# Reshaping a nanobody against an HTH cro/C1-type domain-containing protein

The target, an HTH cro/C1-type domain-containing protein or one domain of it: MASLGYGYYPTHPGEVLKDELEARGISQRKFADSIGMGYSVLNEILNGRRSMTTTSALIFEAALNVPADALMRLQLKYDMQTARKNTTLADRLKKIAQTAAVL

The starting nanobody, numbered sequentially along its chain: QVQLVESGGALVQPGGSLRLSCAASGFTFSNYSMRWYRQAPGKEREWVAYIYAEIGYTSYEDSVKGRFTISRDDARNTVYLQMNSLKPEDTAVYYCAKIEYIGIGEKYASWGQGTQVTVSS

Folding the sequences together gives this model.
């Protein structure tokens, strides 16, 4: 069937990690325990409610061998695209650019 | 419109090799993760391999690890599956899929028509 037309990119890094955990048969709770992270913190990172930090990405790399640099590139791309779609932020940035033009 | 066209399926002997191709069009290929799935007669469709957009990370189902390699060529809008050391249990229709996120943490797959791989002596 044809696409529904919602066109979201890029893949959030949490989706990569969720897929890898599923592939290995490891629950999120067991994984959180094994890496010394609170389950709610892990769940928030995996579902885009909390940003992945470089420390978190390095922990995930150590545990799953998913490159930390790659995870951070995905997080950055996701954050930038999400921010650019925010109309309130866009209005604020336009005003900042107008003010800066007279500095 | 999204189109995915698999090719390269054939009859091969055990221990043989095949390379499957999936030509993609109708979307910005480089932005999307791609997967191979397979479906043997009378069985549910199962994932085989993933390759993620941009980062190139790959993962494999246990029974094909070390024998199959997924790759992509973003310039040609094509994803490949190199299958080595083929076994009769690899017999299936192989499908490529475009993976699309649709909000609320859910994934949507767009499928090709499939290509038949048969491994028998």
């Amino acid at each position: 069937m044809a696409s529904l037309g919602y066109g979201y990119y890029p893949t959030h890094p949490g989706e990569v990690l969720k897929d890898e955990l599923e592939a290995r048969g490891i629950s999120q709770r067991k994984f959180a325990d094994s890496i010394g992270m609170g389950y709610s913190v892990l769940n928030e990172i995996l579902n885009g409610r909390r940003s992945m930090t470089t420390t978190s990405a390095l922990i995930f790399e150590a545990a799953l061998n998913v490159p930390a640099d790659a995870l951070m590139r995905l997080q950055l791309k996701y954050d930038m695209q999400t921010a650019r779609k925010n109309t309130t932020l866009a209005d604020r940035l336009k005003k900042i650019a107008q003010t800066a033009a007279v500095l | 419109q999204v189109q995915l066209v698999e090719s390269g399926g054939a009859l091969v002997q055990p221990g043989g090799s095949l390379r499957l191709s999936c030509a993609a069009s109708g979307f910005t290929f480089s932005n999307y993760s791609m997967r191979w799935y397979r479906q043997a007669p009378g069985k549910e469709r199962e994932w085989v391999a993933y390759i993620y957009a941009e980062i190139g990370y790959t993962s494999y189902e246990d029974s094909v690890k070390g024998r199959f390699t997924i790759s992509r060529d973003d310039a040609r809008n094509t994803v490949y599956l190199q299958m080595n050391s083929l076994k009769p249990e690899d017999t299936a229709v192989y499908y490529c899929a475009k993976i699309e996120y649709i909000g609320i943490g859910e994934k949507y797959a767009s499928w090709g028509q499939g290509t038949q791989v048969t491994v028998s002596s």

Nothing was measured in a lab, and every structure and effect described here was predicted by computer.

## The three binding loops

The first design combined S33T in CDR1 with E100T in CDR3, and computed binding stayed about the same. Threonine at 33 only grazed the target's T11, as serine had, while T100 gave up glutamate's hydrogen bond to target S3. The starting nanobody remained the reference, the best design so far and the basis for the next swap.

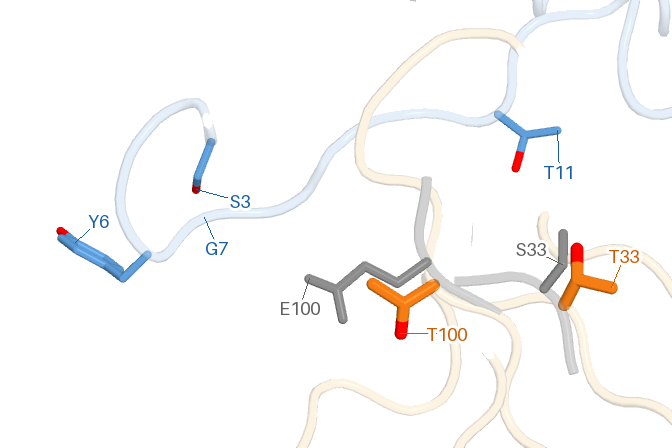
The S33T and E100T swaps, with old side chains in gray, new ones in orange and target residues S3, Y6, G7 and T11 in blue. In every panel, a dashed line is a polar contact in that particular model; the text goes by what most predictions agree on, which may be fewer bonds.

E100N on its own also left the modelled interaction essentially unchanged and was not kept. The hydrogen bond to target S3 disappeared again, while the binder's K107 gained a salt bridge to target E15. The bond to S3 therefore seemed to contribute little.

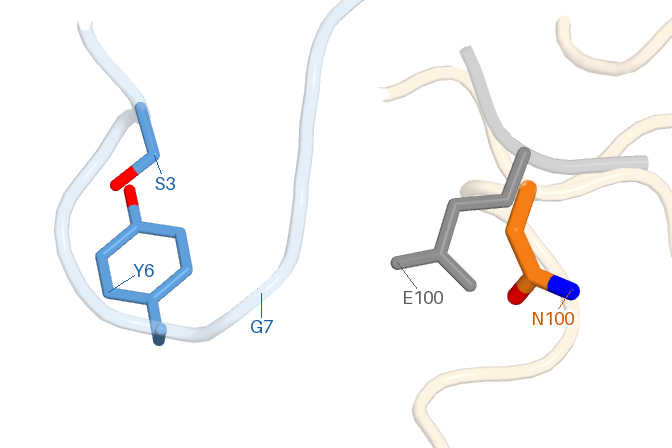
The E100N swap beside target residues S3, Y6 and G7.

With Y50F and A53S together in CDR2, the nanobody was predicted to bind more weakly. F50 still lay against target D19, and S53 brushed target Y8 and T11, where alanine had made no lasting contact. CDR3 even gained contacts, so the interface offered no clear explanation. Neither swap could be blamed alone, and both were dropped.

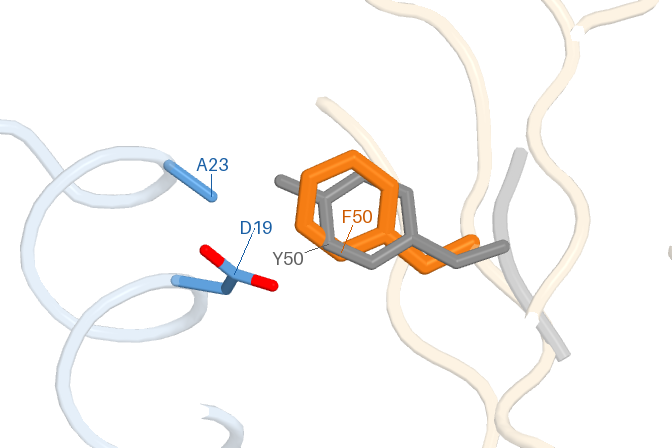
The Y50F swap with target residues D19 and A23.

S33D in CDR1 made the modelled interaction stronger. Where serine had hardly reached target T11, aspartate packed against it and formed a hydrogen bond. A carboxylate is a good acceptor and extends farther than the hydroxyl of serine or threonine, which may explain the gain. Elsewhere, the binder's K107 gained a salt bridge to target E15, and its E100 let go of target S3. This design became the reference.

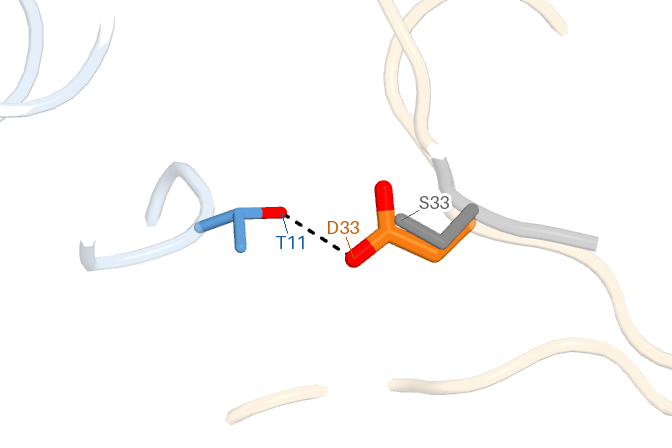
The S33D swap next to target residue T11.

## CDR3 and the interface tyrosines

E100N was tried again, now alongside D33, and computed binding held steady. Neither glutamate nor asparagine engaged the target consistently here. The binder's E54 lost its packing on target K77, and its I104 lost contact with target H12 and N47, at no evident cost. The reference kept E100.

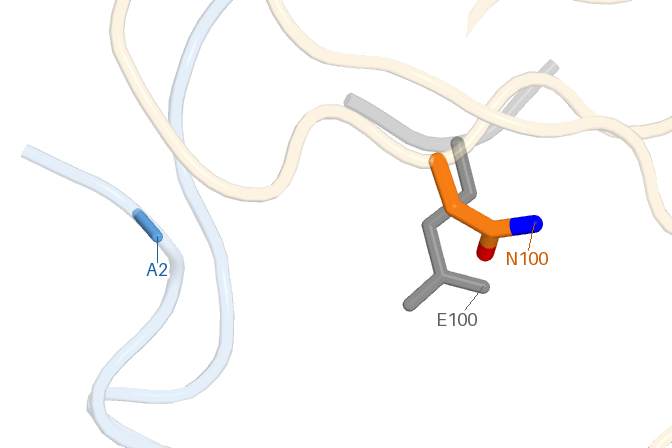
The E100N swap near target residue A2.

At the neighboring CDR3 position, Y101A sent computed binding sharply down. The tyrosine had rested on target T11 and E15, whereas alanine touched target Y9 instead. The binder's D33 also stopped packing on T11, and its I104 moved from target H12 and N47 to Y9. The ring probably helped seat the surrounding residues, and it was retained.

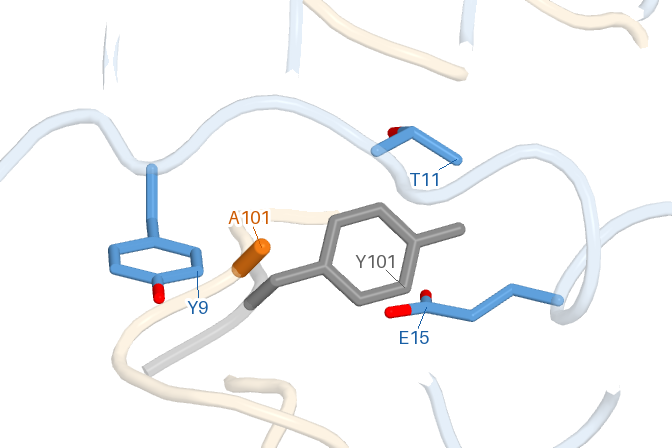
The Y101A swap with target residues Y9, T11 and E15.

In CDR2, Y57N weakened the modelled interaction and was set aside. Tyrosine had covered a nonpolar patch formed by target V16, V66 and P67 while hydrogen bonding to target E20. Asparagine only skimmed V66 and P67, and was probably too short and polar to do either job.

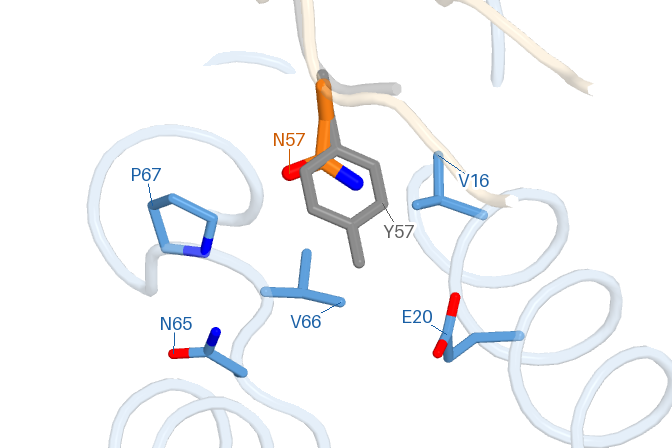
The Y57N swap among target residues V16, E20, N65, V66 and P67.

The design carrying Y52G, also in CDR2, was predicted to bind far more weakly. Y52 had packed against target V16 and D19 and hydrogen bonded to D19. Glycine has no side chain to offer and makes a loop more flexible, but the variant could not be placed reliably on the target, so either explanation remained an inference. Y52 stayed.

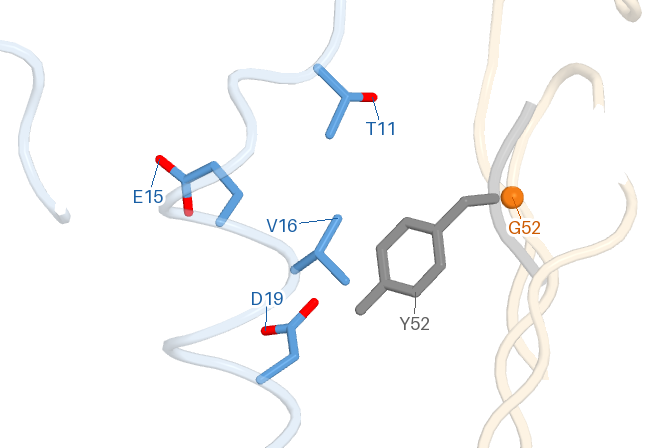
The Y52G variant laid onto the earlier design's pose, with target residues T11, E15, V16 and D19.

Computed binding went down with Y32W in CDR1. Tryptophan leaned on target Y8 just as tyrosine had, but the adjacent binder residue D33 lost its packing against target T11. The larger ring may have nudged its neighbor out of position, and the swap was not carried forward.

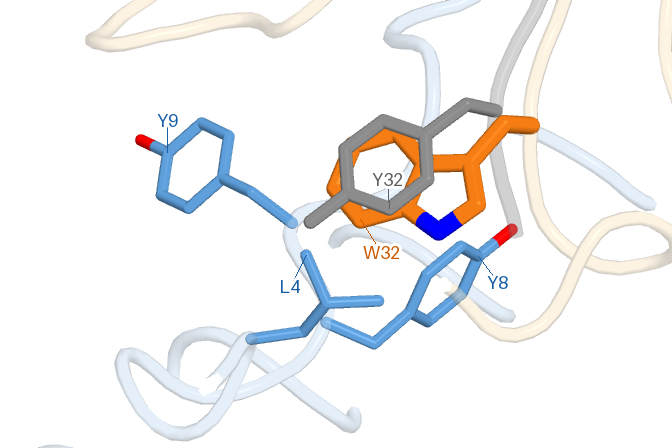
The Y32W swap beside target residues L4, Y8 and Y9.

Pairing E54Q in CDR2 with Y101D in CDR3 made the modelled interaction much weaker. In the reference, E54 packed on target K77 and formed a salt bridge with it, while Y101 covered target T11 and E15. The variant's binding position was uncertain. Losing the charge pair, losing the ring or bringing an acid near E15 could each have hurt, and both swaps were discarded.

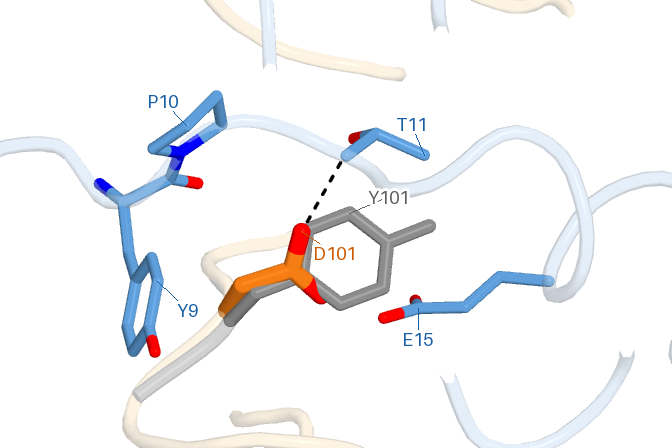
The Y101D swap with target residues Y9, P10, T11 and E15.

Y101I alone also caused a steep fall in computed binding. Isoleucine touched target Y9 and T11 but missed E15. The binder additionally lost D33's packing on target T11, I104's packing on target H12 and G105's backbone hydrogen bond to target E15. Nonpolar bulk apparently could not replace the shape and reach of tyrosine, so the reference stood.

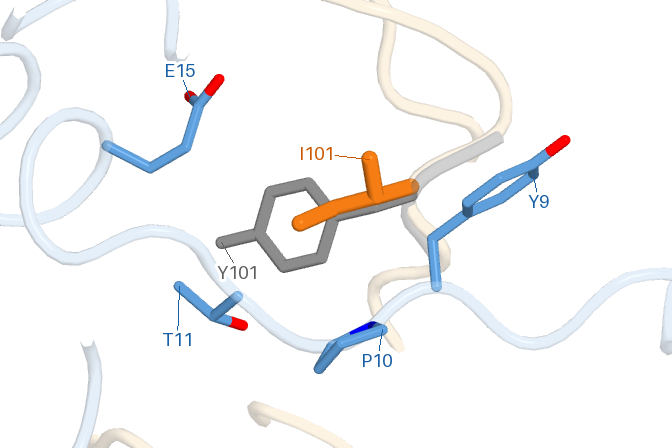
The Y101I swap with target residues Y9, P10, T11 and E15.

## Nonpolar contacts and the target's acidic helix

The next design joined N31S in CDR1 to I55Q in CDR2 and was predicted to bind much more weakly. N31 had packed on target Y8 and made a backbone hydrogen bond to it, while I55 had sat on target A70 and L74. Polar glutamine plausibly suited that nonpolar surface poorly, but no dependable arrangement of the complex emerged and the swaps were never separated. Neither was kept.

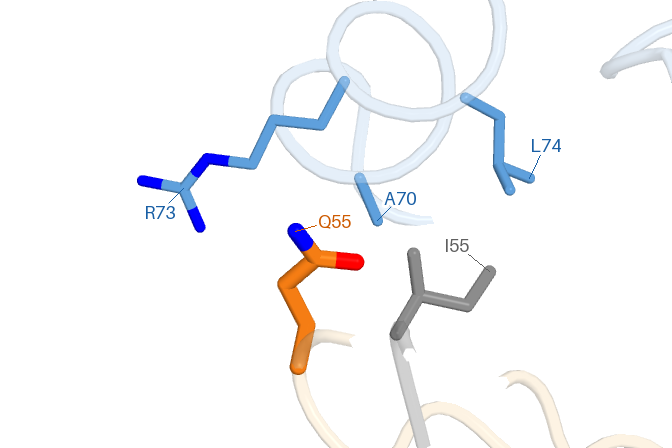
The I55Q swap facing target residues A70, R73 and L74.

With E100N and K107R together in CDR3, computed binding went up. N100 made no stable contact, and R107 kept lysine's salt bridges to target E15 and D19. The binder's Y57 gained packing on target E20, while its E54 lost packing on target K77. Because E100N alone had changed little in the same reference, arginine was the likelier cause, perhaps because its broad charged group spanned the acids better. Both swaps entered the new reference.

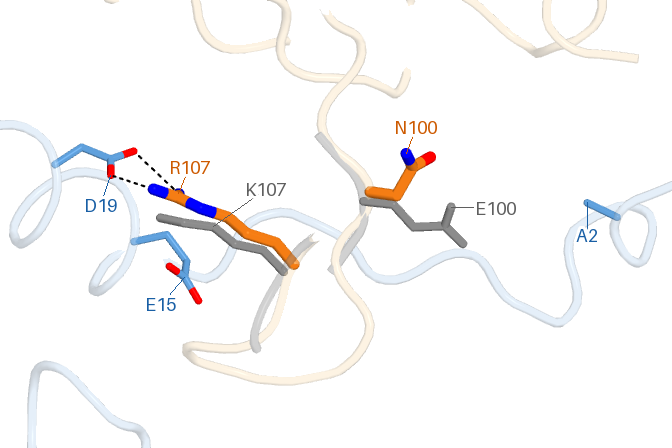
The K107R and E100N swaps with target residues A2, E15 and D19.

Y50E in CDR2 greatly weakened the modelled interaction and was rejected. In this reference, Y50 packed on target D19 and hydrogen bonded to the backbone of target D19 and E20. The variant's structure was too uncertain to interpret, but trading a ring for a negative charge beside those acids would be expected to cost packing and add repulsion.

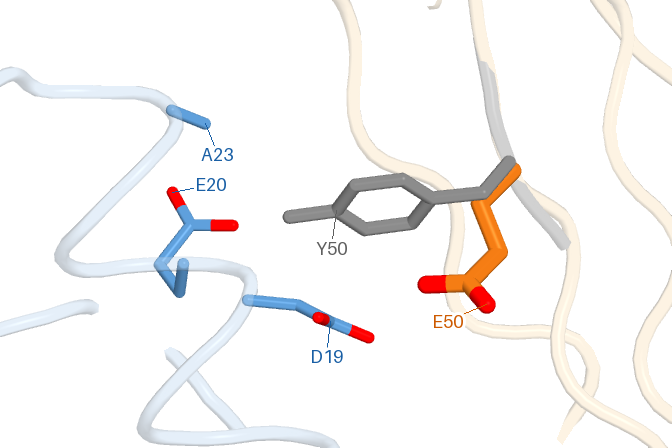
The Y50E variant laid onto the earlier design's pose, with target residues D19, E20 and A23.

R35L in CDR1, combined with Y57F in CDR2, lowered computed binding. Leucine lost arginine's salt bridge to target D19 and found no lasting partner. Phenylalanine still covered target V16, V66 and P67 but no longer packed on or hydrogen bonded to target E20. The binder also lost Y50's packing on D19 and R107's salt bridge to target E15. Either swap could have loosened the hold on the acidic helix, and the reference was unchanged.

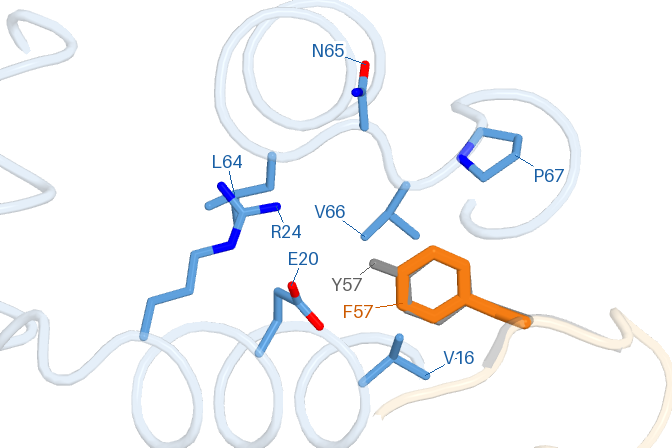
The Y57F swap amid target residues including V16, E20, V66 and P67.

## Small side chains in CDR2 and CDR1

After S59L in CDR2, the nanobody was predicted to bind more tightly. Serine's hydrogen bond to target E20 gave way to leucine packing across target D19, E20 and A23, although the binder's Y57 stopped packing on E20. Even charged residues have carbon atoms to lean on, and covering this surface was probably worth more than a hydrogen bond that water could replace. This design became the reference.

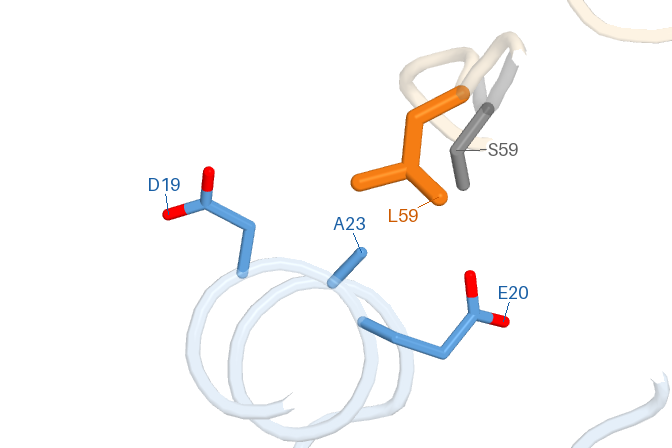
The S59L swap against target residues D19, E20 and A23.

Back in CDR1, D33F made the modelled interaction far weaker and was dropped. Phenylalanine packed on target T11 and reached target L74 but could not keep aspartate's hydrogen bond to T11. Although the binder's E54 regained packing on target K77, its I104 left target H12 and Y78, and its G105 lost the backbone bond to target E15. The bulky ring may have disturbed the seating of CDR3.

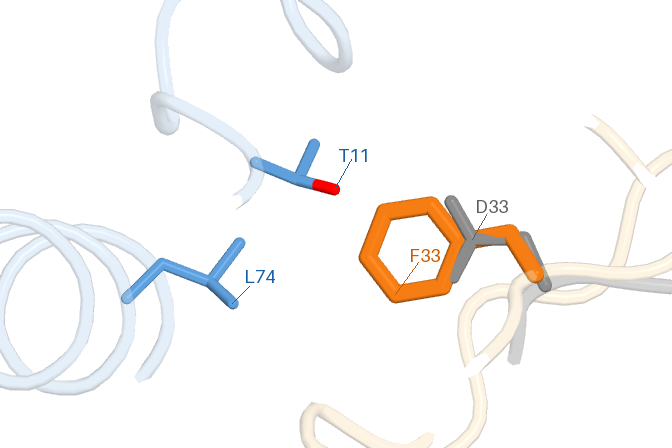
The D33F swap with target residues T11 and L74.

## The interface as a whole

The best design overall carried S33D, S59L, E100N and K107R, and was predicted to bind far more tightly than the starting nanobody, with a confidently modelled interface.

Its sequence: QVQLVESGGALVQPGGSLRLSCAASGFTFSNYDMRWYRQAPGKEREWVAYIYAEIGYTLYEDSVKGRFTISRDDARNTVYLQMNSLKPEDTAVYYCAKINYIGIGERYASWGQGTQVTVSS

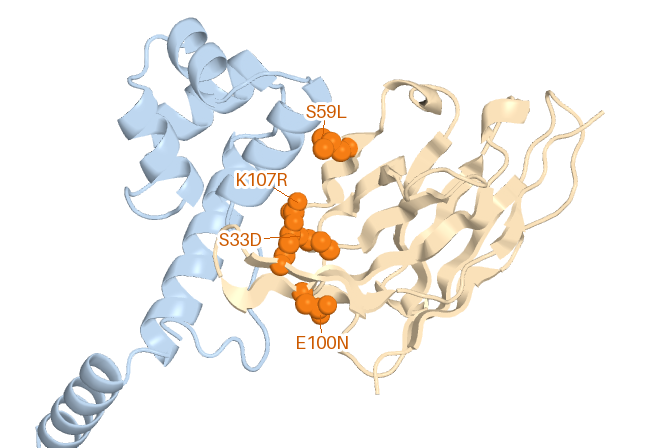
The whole final complex, with the target in pale blue, the binder in pale orange and the side chains that differ from the start as orange spheres.

The predictions favored a binder that met the target's acidic helix with both positive charge and broad packing. The binder's R35 and R107 paired with target D19, and R107 also with target E15. Binder tyrosines at 50, 52, 57 and 101 lay along this surface, with Y52 and Y57 adding hydrogen bonds. Nonpolar side chains suited binder position 55, over target A70 and L74, and position 59, over target D19, E20 and A23. At binder position 33, aspartate hydrogen bonded to target T11 and fared better than serine or phenylalanine, while position 100 tolerated the polar residues tried.

The predictions argued against replacing the binder's tyrosine rings with smaller or acidic side chains, especially at 50, 52 and 101, and against giving up the polar contacts of R35 and Y57 together. They also disfavored extra bulk in CDR1, whether tryptophan at 32 or phenylalanine at 33.